# Side-chain swaps in a minibinder against a YceI-like domain protein

The target is a YceI-like domain protein from Alphaproteobacteria.

Target sequence: MNIFKRTARALAACVVAVAAAQFPAAPSFAAQNWDVIDDQSTIGFAGTHAGRPFTGTFQSWEADISFDPSDLASSRAEVTVDLASAITGDATYDKTLPTTDWFNVSQIAQAKFVTTDISQAADGRSFNAEGLLSIRGVDVPVTLTFNFIDQGQDARLEGTASLKRLDFGIGKGSDADGAWVSLDIPVTVSVMLKRAD

Starting binder sequence: EEEETNTITITLIDDDGNEEEVEKEIPVEDDDESTVEFKLPGVEETVTVEVPPDQDYHINAIPKRGDDPELYVHGVSDDGEQIRKKKELD

Here is the predicted structure of the unmutated complex.
């Protein structure tokens, strides 16, 4: 009888201790959430076409950003870009980019970047956001190197990445050797942020 | 009773990189390609490009300088059909 009662009490105590351990301890804090100030923020890309430089921006995108330079382990970002919103200002490029051989927006309208790790860069001042970038249904590891300038209620995030367009199949049918469009596509981001309360 | 036409919009680039836009109209046809003639800024020779006569096109005419100068012609239609052609420049 005592063995069964002790077993029952031990099980009840283990259930109580396990139940207490199964609840989150004191509230765990995610890194600081930031709201994007859309009209002061850009995601841009650049390259060359027939040896001449071009630049473009995406006019429609959204980002979910949690970032704290003192708590990188809790920091993350998820960015969704409407690929049809790309504008270079050149009518021919702007009609070409959404087509099947390029962004293929009729099949998959959005690019998505999801961070897998955020770490401090080797220079001790900038950061590396490693993640998966999906374009045309192809997931590619990409690193965004960025600075974060905290201004109190506001902050500025400025970063760069270099993409290889053929990794996503972009222009592979018409320009696989890079005779027309550069194979490396620099991406720049300039994001104005406001602390979310 | 006007003849149905397609508009061909050409962005011409001169040697200094300045851009000029020119519009041409060609008859709508089911057949092969129509020839569109234009002059590059600062170049006396007329250049031609063949475009399908079945829809509107936007075309960039981009010179590549060097030992073997070429004209890069990149066009796209409203439906996303593309033209990529290289022409030798004399």
């Amino acid at each position: 009888m005592n063995i069964f009662k002790r077993t029952a009490r031990a099980l009840a105590a283990c259930v109580v201790a396990v139940a207490a351990a199964q609840f989150p301890a004191a509230p765990s804090f995610a890194a600081q959430n930031w709201d994007v100030i859309d009209d002061q923020s850009t995601i841009g890309f650049a390259g060359t076409h027939a040896g001449r430089p071009f630049t473009g921006t995406f006019q429609s995108w959204e980002a979910d950003i949690s970032f704290d330079p003192s708590d990188l382990a809790s920091s993350r970002a998820e960015v969704t870009v409407d690929l049809a919103s790309a504008i270079t200002g050149d009518a021919t490029y702007d009609k070409t980019l959404p087509t099947t051989d390029w962004f293929n927006v009729s099949q998959i309208a959005q690019a998505k970047f999801v961070t897998t790790d955020i770490s401090q860069a080797a220079d001790g001042r900038s950061f590396n956001a490693e993640g998966l970038l999906s374009i045309r249904g192809v997931d590619v590891p990409v690193t965004l190197t960025f600075n974060f300038i905290d201004q109190g209620q506001d902050a500025r995030l400025e970063g760069t990445a270099s993409l290889k367009r053929l990794d996503f199949g972009i222009g592979k049918g018409s320009d696989a050797d890079g005779a027309w469009v550069s194979l490396d596509i620099p991406v720049t981001v300039s994001v104005m942020l406001k602390r979310a309360d | 009773e006007e003849e149905e036409t397609n508009t061909i919009t050409i962005t011409l680039i001169d040697d200094d990189g300045n851009e000029e836009e020119v519009e041409k109209e060609i008859p709508v046809e089911d057949d092969d390609e129509s020839t569109v003639e234009f002059k590059l800024p600062g170049v006396e020779e007329t250049v031609t490009v063949e475009v399908p006569p079945d829809q509107d096109y936007h075309i960039n005419a981009i010179p590549k300088r060097g030992d073997d100068p070429e004209l890069y012609v990149h066009g796209v239609s409203d439906d996303g059909e593309q033209i990529r052609k290289k022409k030798e420049l004399d």

All structures and binding changes here are computed predictions, not measurements.

## Asp60 and Thr62

This variant puts aspartate in place of the binder's Asn60 and threonine in place of Ile62. Predicted binding seems level with the starting design, which remains the baseline.

Asn60 hydrogen-bonds to target Asp90 and Thr92. Aspartate keeps the Thr92 bond but sets a negative charge beside Asp90, while threonine rests against target Ala50 and Arg52, as isoleucine does.

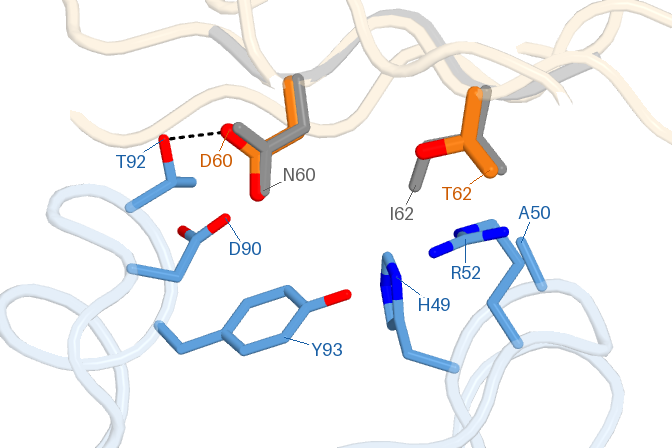
Asp60 and Thr62 (orange) and the old side chains (gray), near target Ala50, Arg52, Asp90 and Thr92 (blue). The close-ups each come from a single predicted structure, whose polar contacts are dashed; only those that persist from model to model count as bonds in the text.

## Lys60 and Phe72

Computed for lysine in place of Asn60 and phenylalanine in place of Tyr72: essentially unaltered binding. The baseline stays.

Lysine gains a salt bridge to target Asp90 but gives up Thr92, possibly an even trade. Phenylalanine still meets target Ala50 and Trp180, suggesting that the ring matters more than tyrosine's hydroxyl.

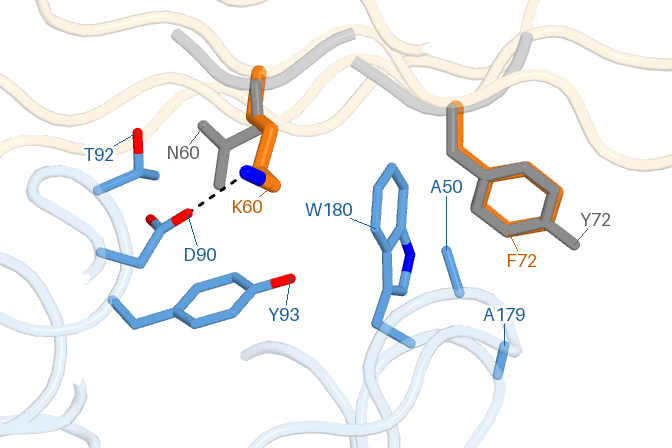
Lys60 and Phe72 with target Ala50, Asp90, Tyr93 and Trp180.

## Leu63, Asp66, Gly84 and Val85

With leucine in place of Pro63, aspartate in place of Gly66, glycine in place of Arg84 and valine in place of Lys85, predicted binding underperforms the baseline. None is kept.

Arg84 hydrogen-bonds to target His49 and lies against Trp180. Glycine has no side chain to do either, which may contribute, although the variant cannot be placed reliably on the target.

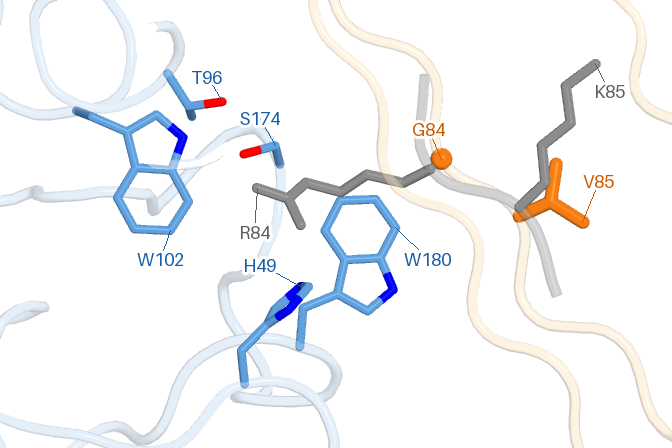
Gly84 and Val85 with target His49, Trp102 and Trp180.

## Val82 and Met84

Carrying valine in place of Gln82 and methionine in place of Arg84, the binder is expected to attach far more firmly. This becomes the baseline.

Both swaps lie on one strand. Glutamine only grazes the target, whereas valine settles against its Thr96. Methionine loses arginine's bond to target His49 but touches Trp102 and Ser174 as well as Trp180, and binder His74 now bonds to His49. A flexible, nonpolar side chain plausibly suits the two tryptophans, though neither swap is tested alone.

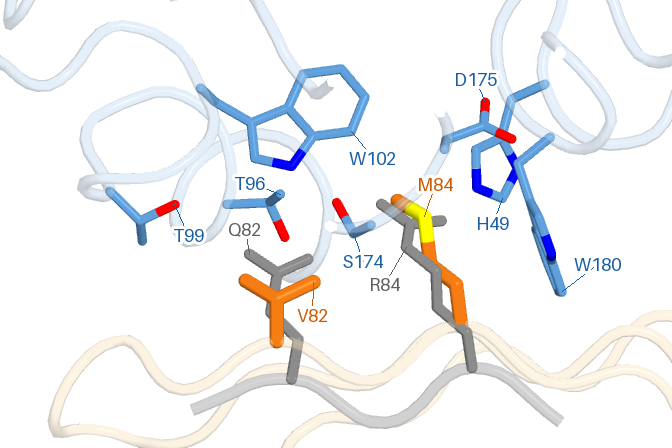
Val82 and Met84 with target Thr96, Trp102, Ser174 and Trp180.

## Ser17, Thr59, Arg64 and Met86

This variant has serine in place of Gly17, threonine in place of Ile59, arginine in place of Lys64 and methionine in place of Lys86. Modelled binding seems far weaker than for the baseline, which stands.

In the baseline, Lys64 hydrogen-bonds to the backbone of target Ala50, and Lys86 leans on target Trp180. Either contact may suffer, but without a dependable complex the cause stays open.

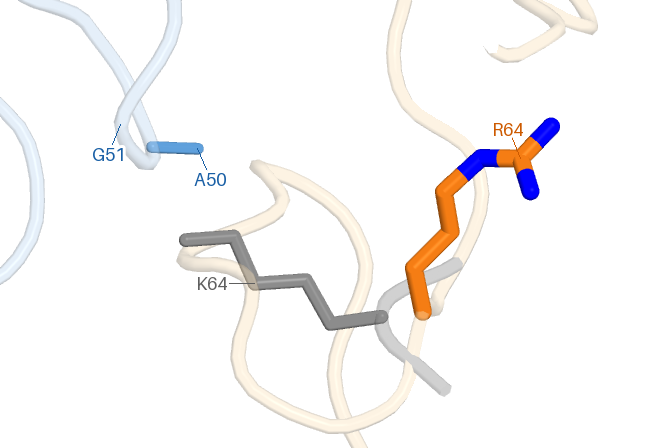
Arg64, laid onto the earlier pose, beside target Ala50 and Gly51.

## Lys58 and Glu85

Computed for lysine in place of His58 and glutamate in place of Lys85: much the same binding. Neither is adopted.

Strand position 58 shifts its contact from target Lys95 to Ala91, on the same helix. Position 85 only brushes target Trp180 with either charge.

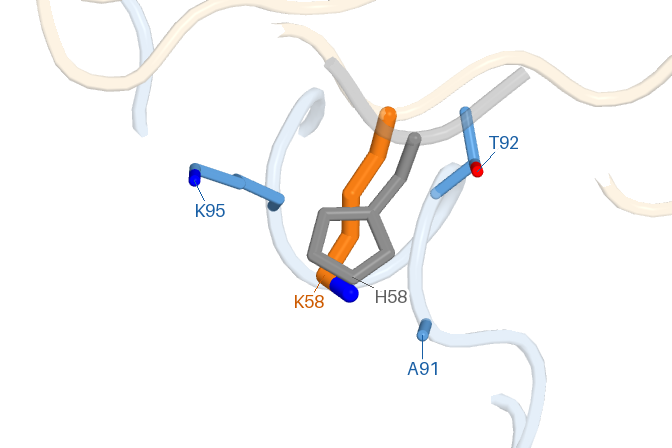
Lys58 with target Ala91, Thr92 and Lys95.

## Lys58 and Asp66

With lysine in place of His58 and aspartate in place of Gly66, predicted binding falls short of the baseline, so both are dropped.

Here Lys58 scarcely reaches the helix. Binder Lys64 loses its bond to target Ala50, and binder His74 leaves target Trp180. New contacts form at target Arg52, but binder Arg65 brings a like charge near it. Position 66 has no lasting target contact, so losing its flexible glycine may act by reshaping the loop.

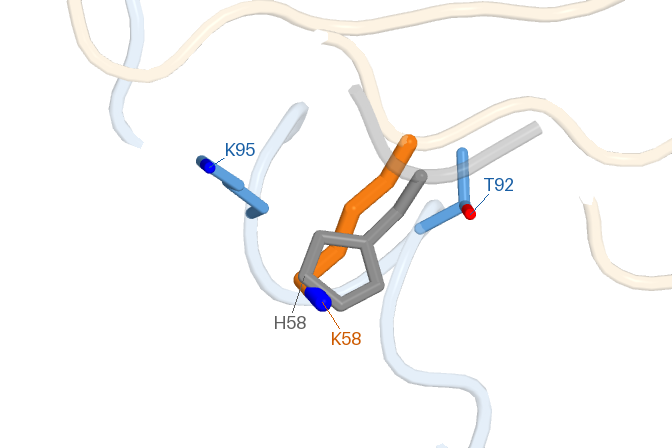
Lys58 with target Thr92 and Lys95.

## Lys58 and Leu63

Carrying lysine in place of His58 and leucine in place of Pro63, the binder is predicted to attach about as firmly. The baseline is unchanged.

Lys58 again trades target Lys95 for Ala91, and position 63 stays off the interface. Binder Glu19 no longer sits near the like charge of target Asp90, without evident benefit.

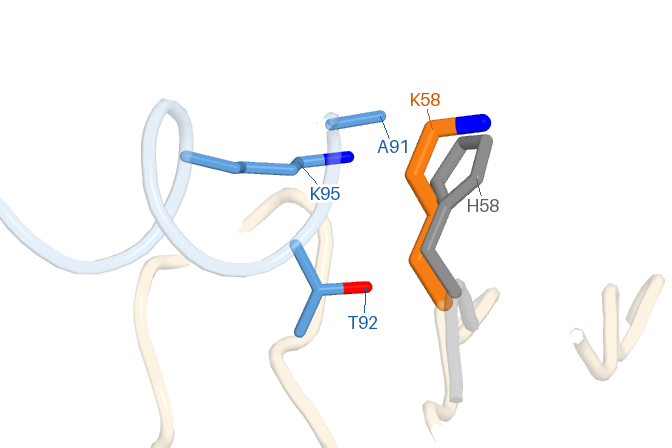
Lys58 near target Ala91, Thr92 and Lys95.

## Pro59 and Ile84

With proline in place of Ile59 and isoleucine in place of Met84, predicted binding strength seems far lower. The baseline holds.

No reliable complex emerges. Proline removes a backbone hydrogen-bond donor and may distort its strand, while branched isoleucine may lack methionine's reach toward target Trp102 and Trp180.

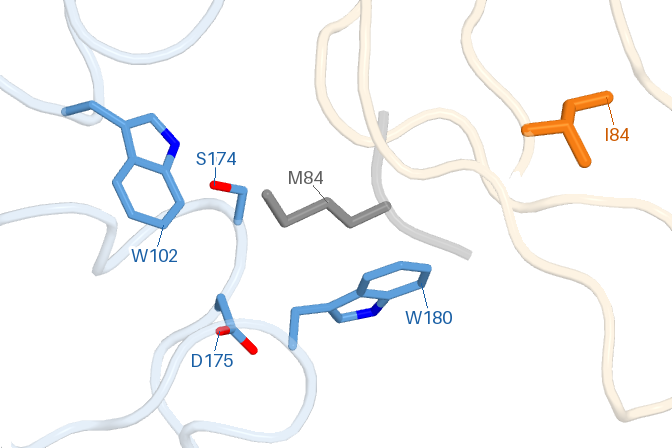
Ile84, laid onto the earlier pose, with target Trp102, Ser174 and Trp180.

## Leu56 and Lys58

Computed for leucine in place of Asp56 and lysine in place of His58: much weaker binding. The pair is discarded.

Loop residue Asp56 has no consistent target contact and the variant's placement is uncertain, so contacts offer no explanation. Since Lys58 is tolerated in other variants, the loop may prefer a polar residue at 56.

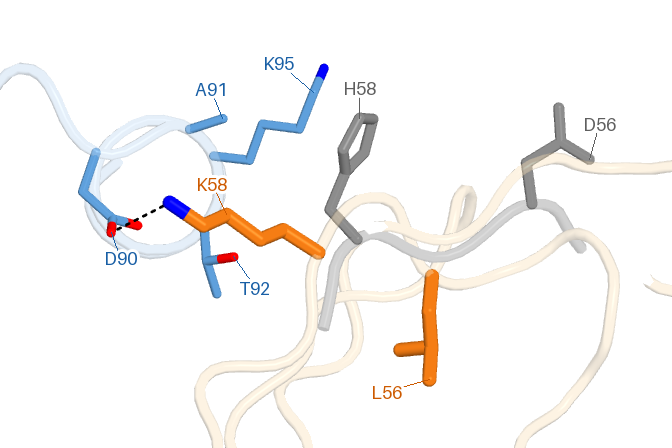
Leu56 and Lys58 with target Asp90, Ala91, Thr92 and Lys95.

## Gly53 and Lys58

With glycine in place of Pro53 and lysine in place of His58, modelled binding outperforms the baseline. Both swaps carry forward.

Lys58 meets target Ala91, as it does in variants that gain nothing, and loop position 53 stays off the target. A more flexible loop might help the binder settle, but the contacts do not show this.

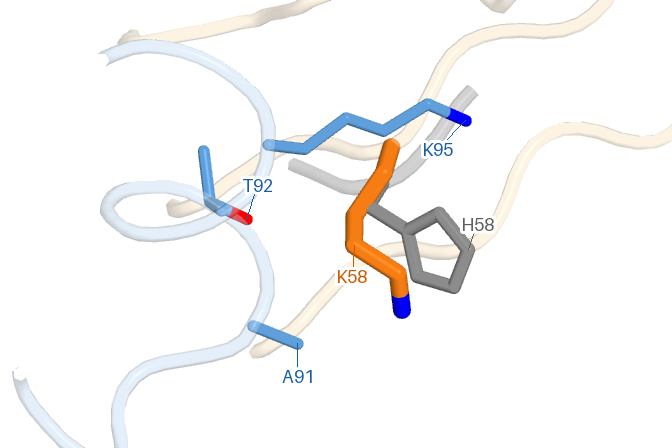
Lys58 beside target Ala91, Thr92 and Lys95.

## Ala19, Arg60, Leu62 and Asn73

Carrying alanine in place of Glu19, arginine in place of Asn60, leucine in place of Ile62 and asparagine in place of Val73, the binder is expected to attach far less firmly. The baseline stays.

The variant's placement is unresolved. Removing Glu19's charge near target Asp90 looks helpful, but arginine may forfeit Asn60's paired hydrogen bonds, and polar Asn73 may unsettle its strand.

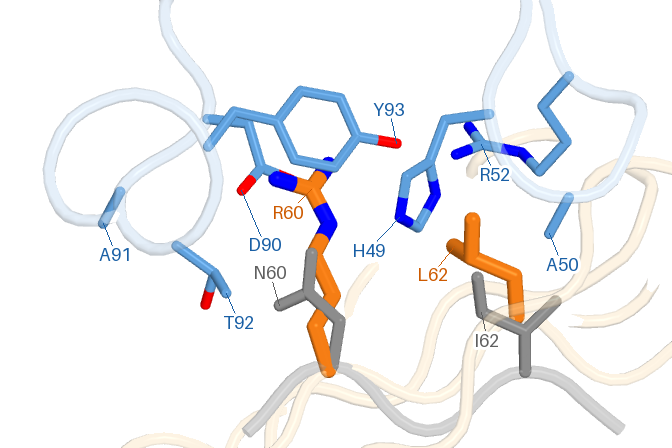
Arg60 and Leu62, laid onto the earlier pose, with target Ala50, Arg52, Asp90 and Thr92.

## Ser17, Arg58, Gln72 and Ser84

This variant has serine in place of Gly17, arginine in place of Lys58, glutamine in place of Tyr72 and serine in place of Met84. Computed binding seems far weaker than for the baseline, and none is retained.

Tyr72 and Met84 both contact target Trp180. Polar replacements probably cover that ring poorly, though there is no trustworthy complex to check.

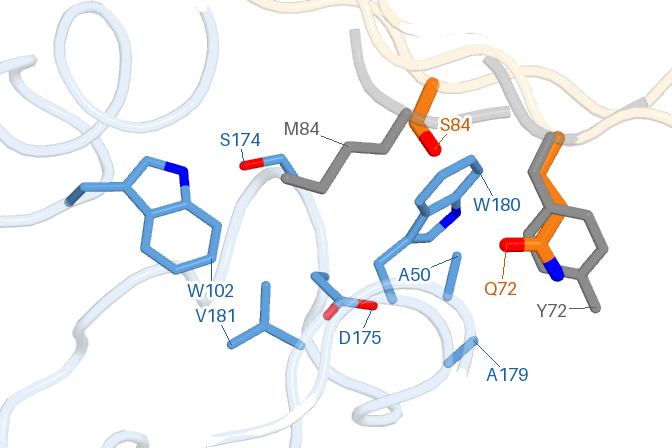
Gln72 and Ser84, laid onto the earlier pose, with target Ala50, Trp102 and Trp180.

## Tyr82 and Glu85

Computed for tyrosine in place of Val82 and glutamate in place of Lys85: much weaker binding. The baseline remains.

Tyrosine adds hydrogen bonds to target Asp101, Trp102 and Ser174, while position 85 still skims target Trp180. However, binder Asn60 loses target Thr92, and binder His74 loses target Tyr93. The bulky ring may lever the binder off the helix, so always check what a local gain costs elsewhere.

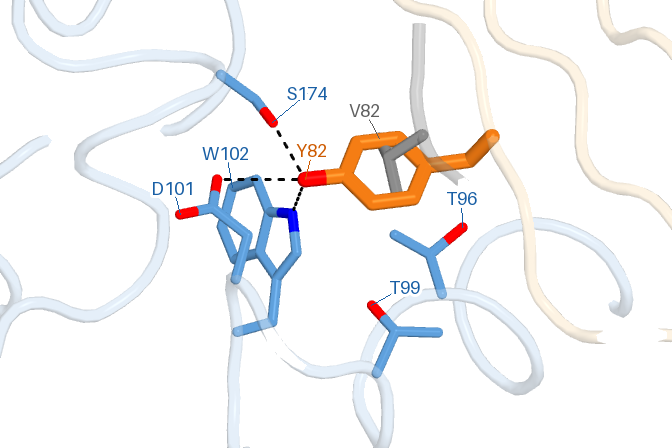
Tyr82 with target Thr96, Asp101, Trp102 and Ser174.

## Ile12, Thr25, Arg52 and Glu85

With isoleucine in place of the binder's Leu12, threonine in place of Glu25, arginine in place of Pro52 and glutamate in place of Lys85, predicted binding surpasses the baseline. All four are kept.

Of these strand positions, only 85 even grazes the target. Binder Lys58 now also touches target Lys95, hinting at an indirect adjustment that cannot be assigned to any one swap.

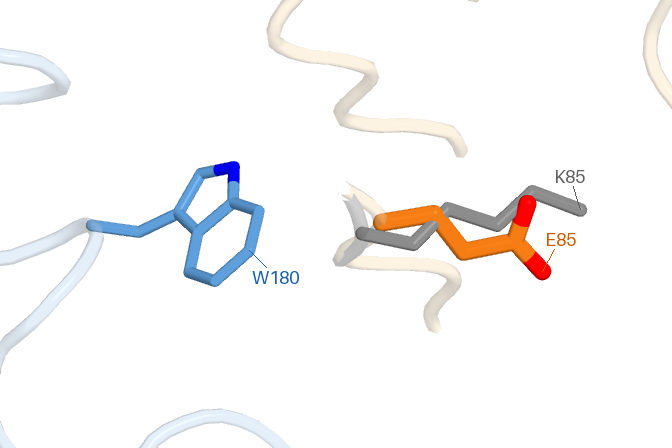
Glu85 with target Trp180.

## What the predictions favor

The best design combines Ile12, Thr25, Arg52, Gly53, Lys58, Val82, Met84 and Glu85. Its interface is confidently modelled, and it is predicted to bind far more tightly than the start.

Final binder sequence: EEEETNTITITIIDDDGNEEEVEKTIPVEDDDESTVEFKLPGVEETVTVEVRGDQDYKINAIPKRGDDPELYVHGVSDDGEVIMEKKELD

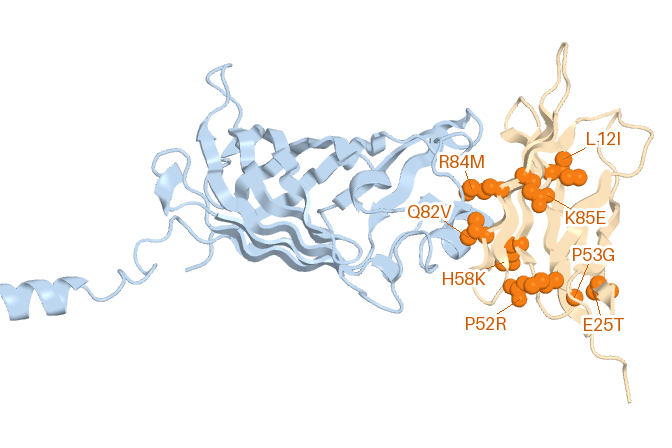
The final complex, with the target pale blue, the binder pale orange and side chains changed from the start as orange spheres.

The predictions favor nonpolar cover around the target's tryptophans: flexible methionine at binder position 84 against Trp102 and Trp180, an aromatic ring at 72 against Ala50 and Trp180, and compact valine at 82 against Thr96. Binder Lys86 adds further contact with Trp180.

Around the target's helix, the favored design keeps Asn60 bonding to target Asp90 and Thr92, and His74 to target His49 and Thr96. Binder Lys58 and Val76 lie along that helix, and binder Asp78 forms a salt bridge with target Lys95. Nearby, binder Lys64 bonds to target Ala50, and the backbone of binder Asp14 and Asp15 to target Arg52. Several of these positions are never varied, so their importance is inferred from contacts alone.

The predictions disfavor variants with a bulky ring at 82, small or branched residues at 84, proline at 59, leucine at 56 or aspartate at 66. Each comes with other swaps, so treat these as cautions about likely causes.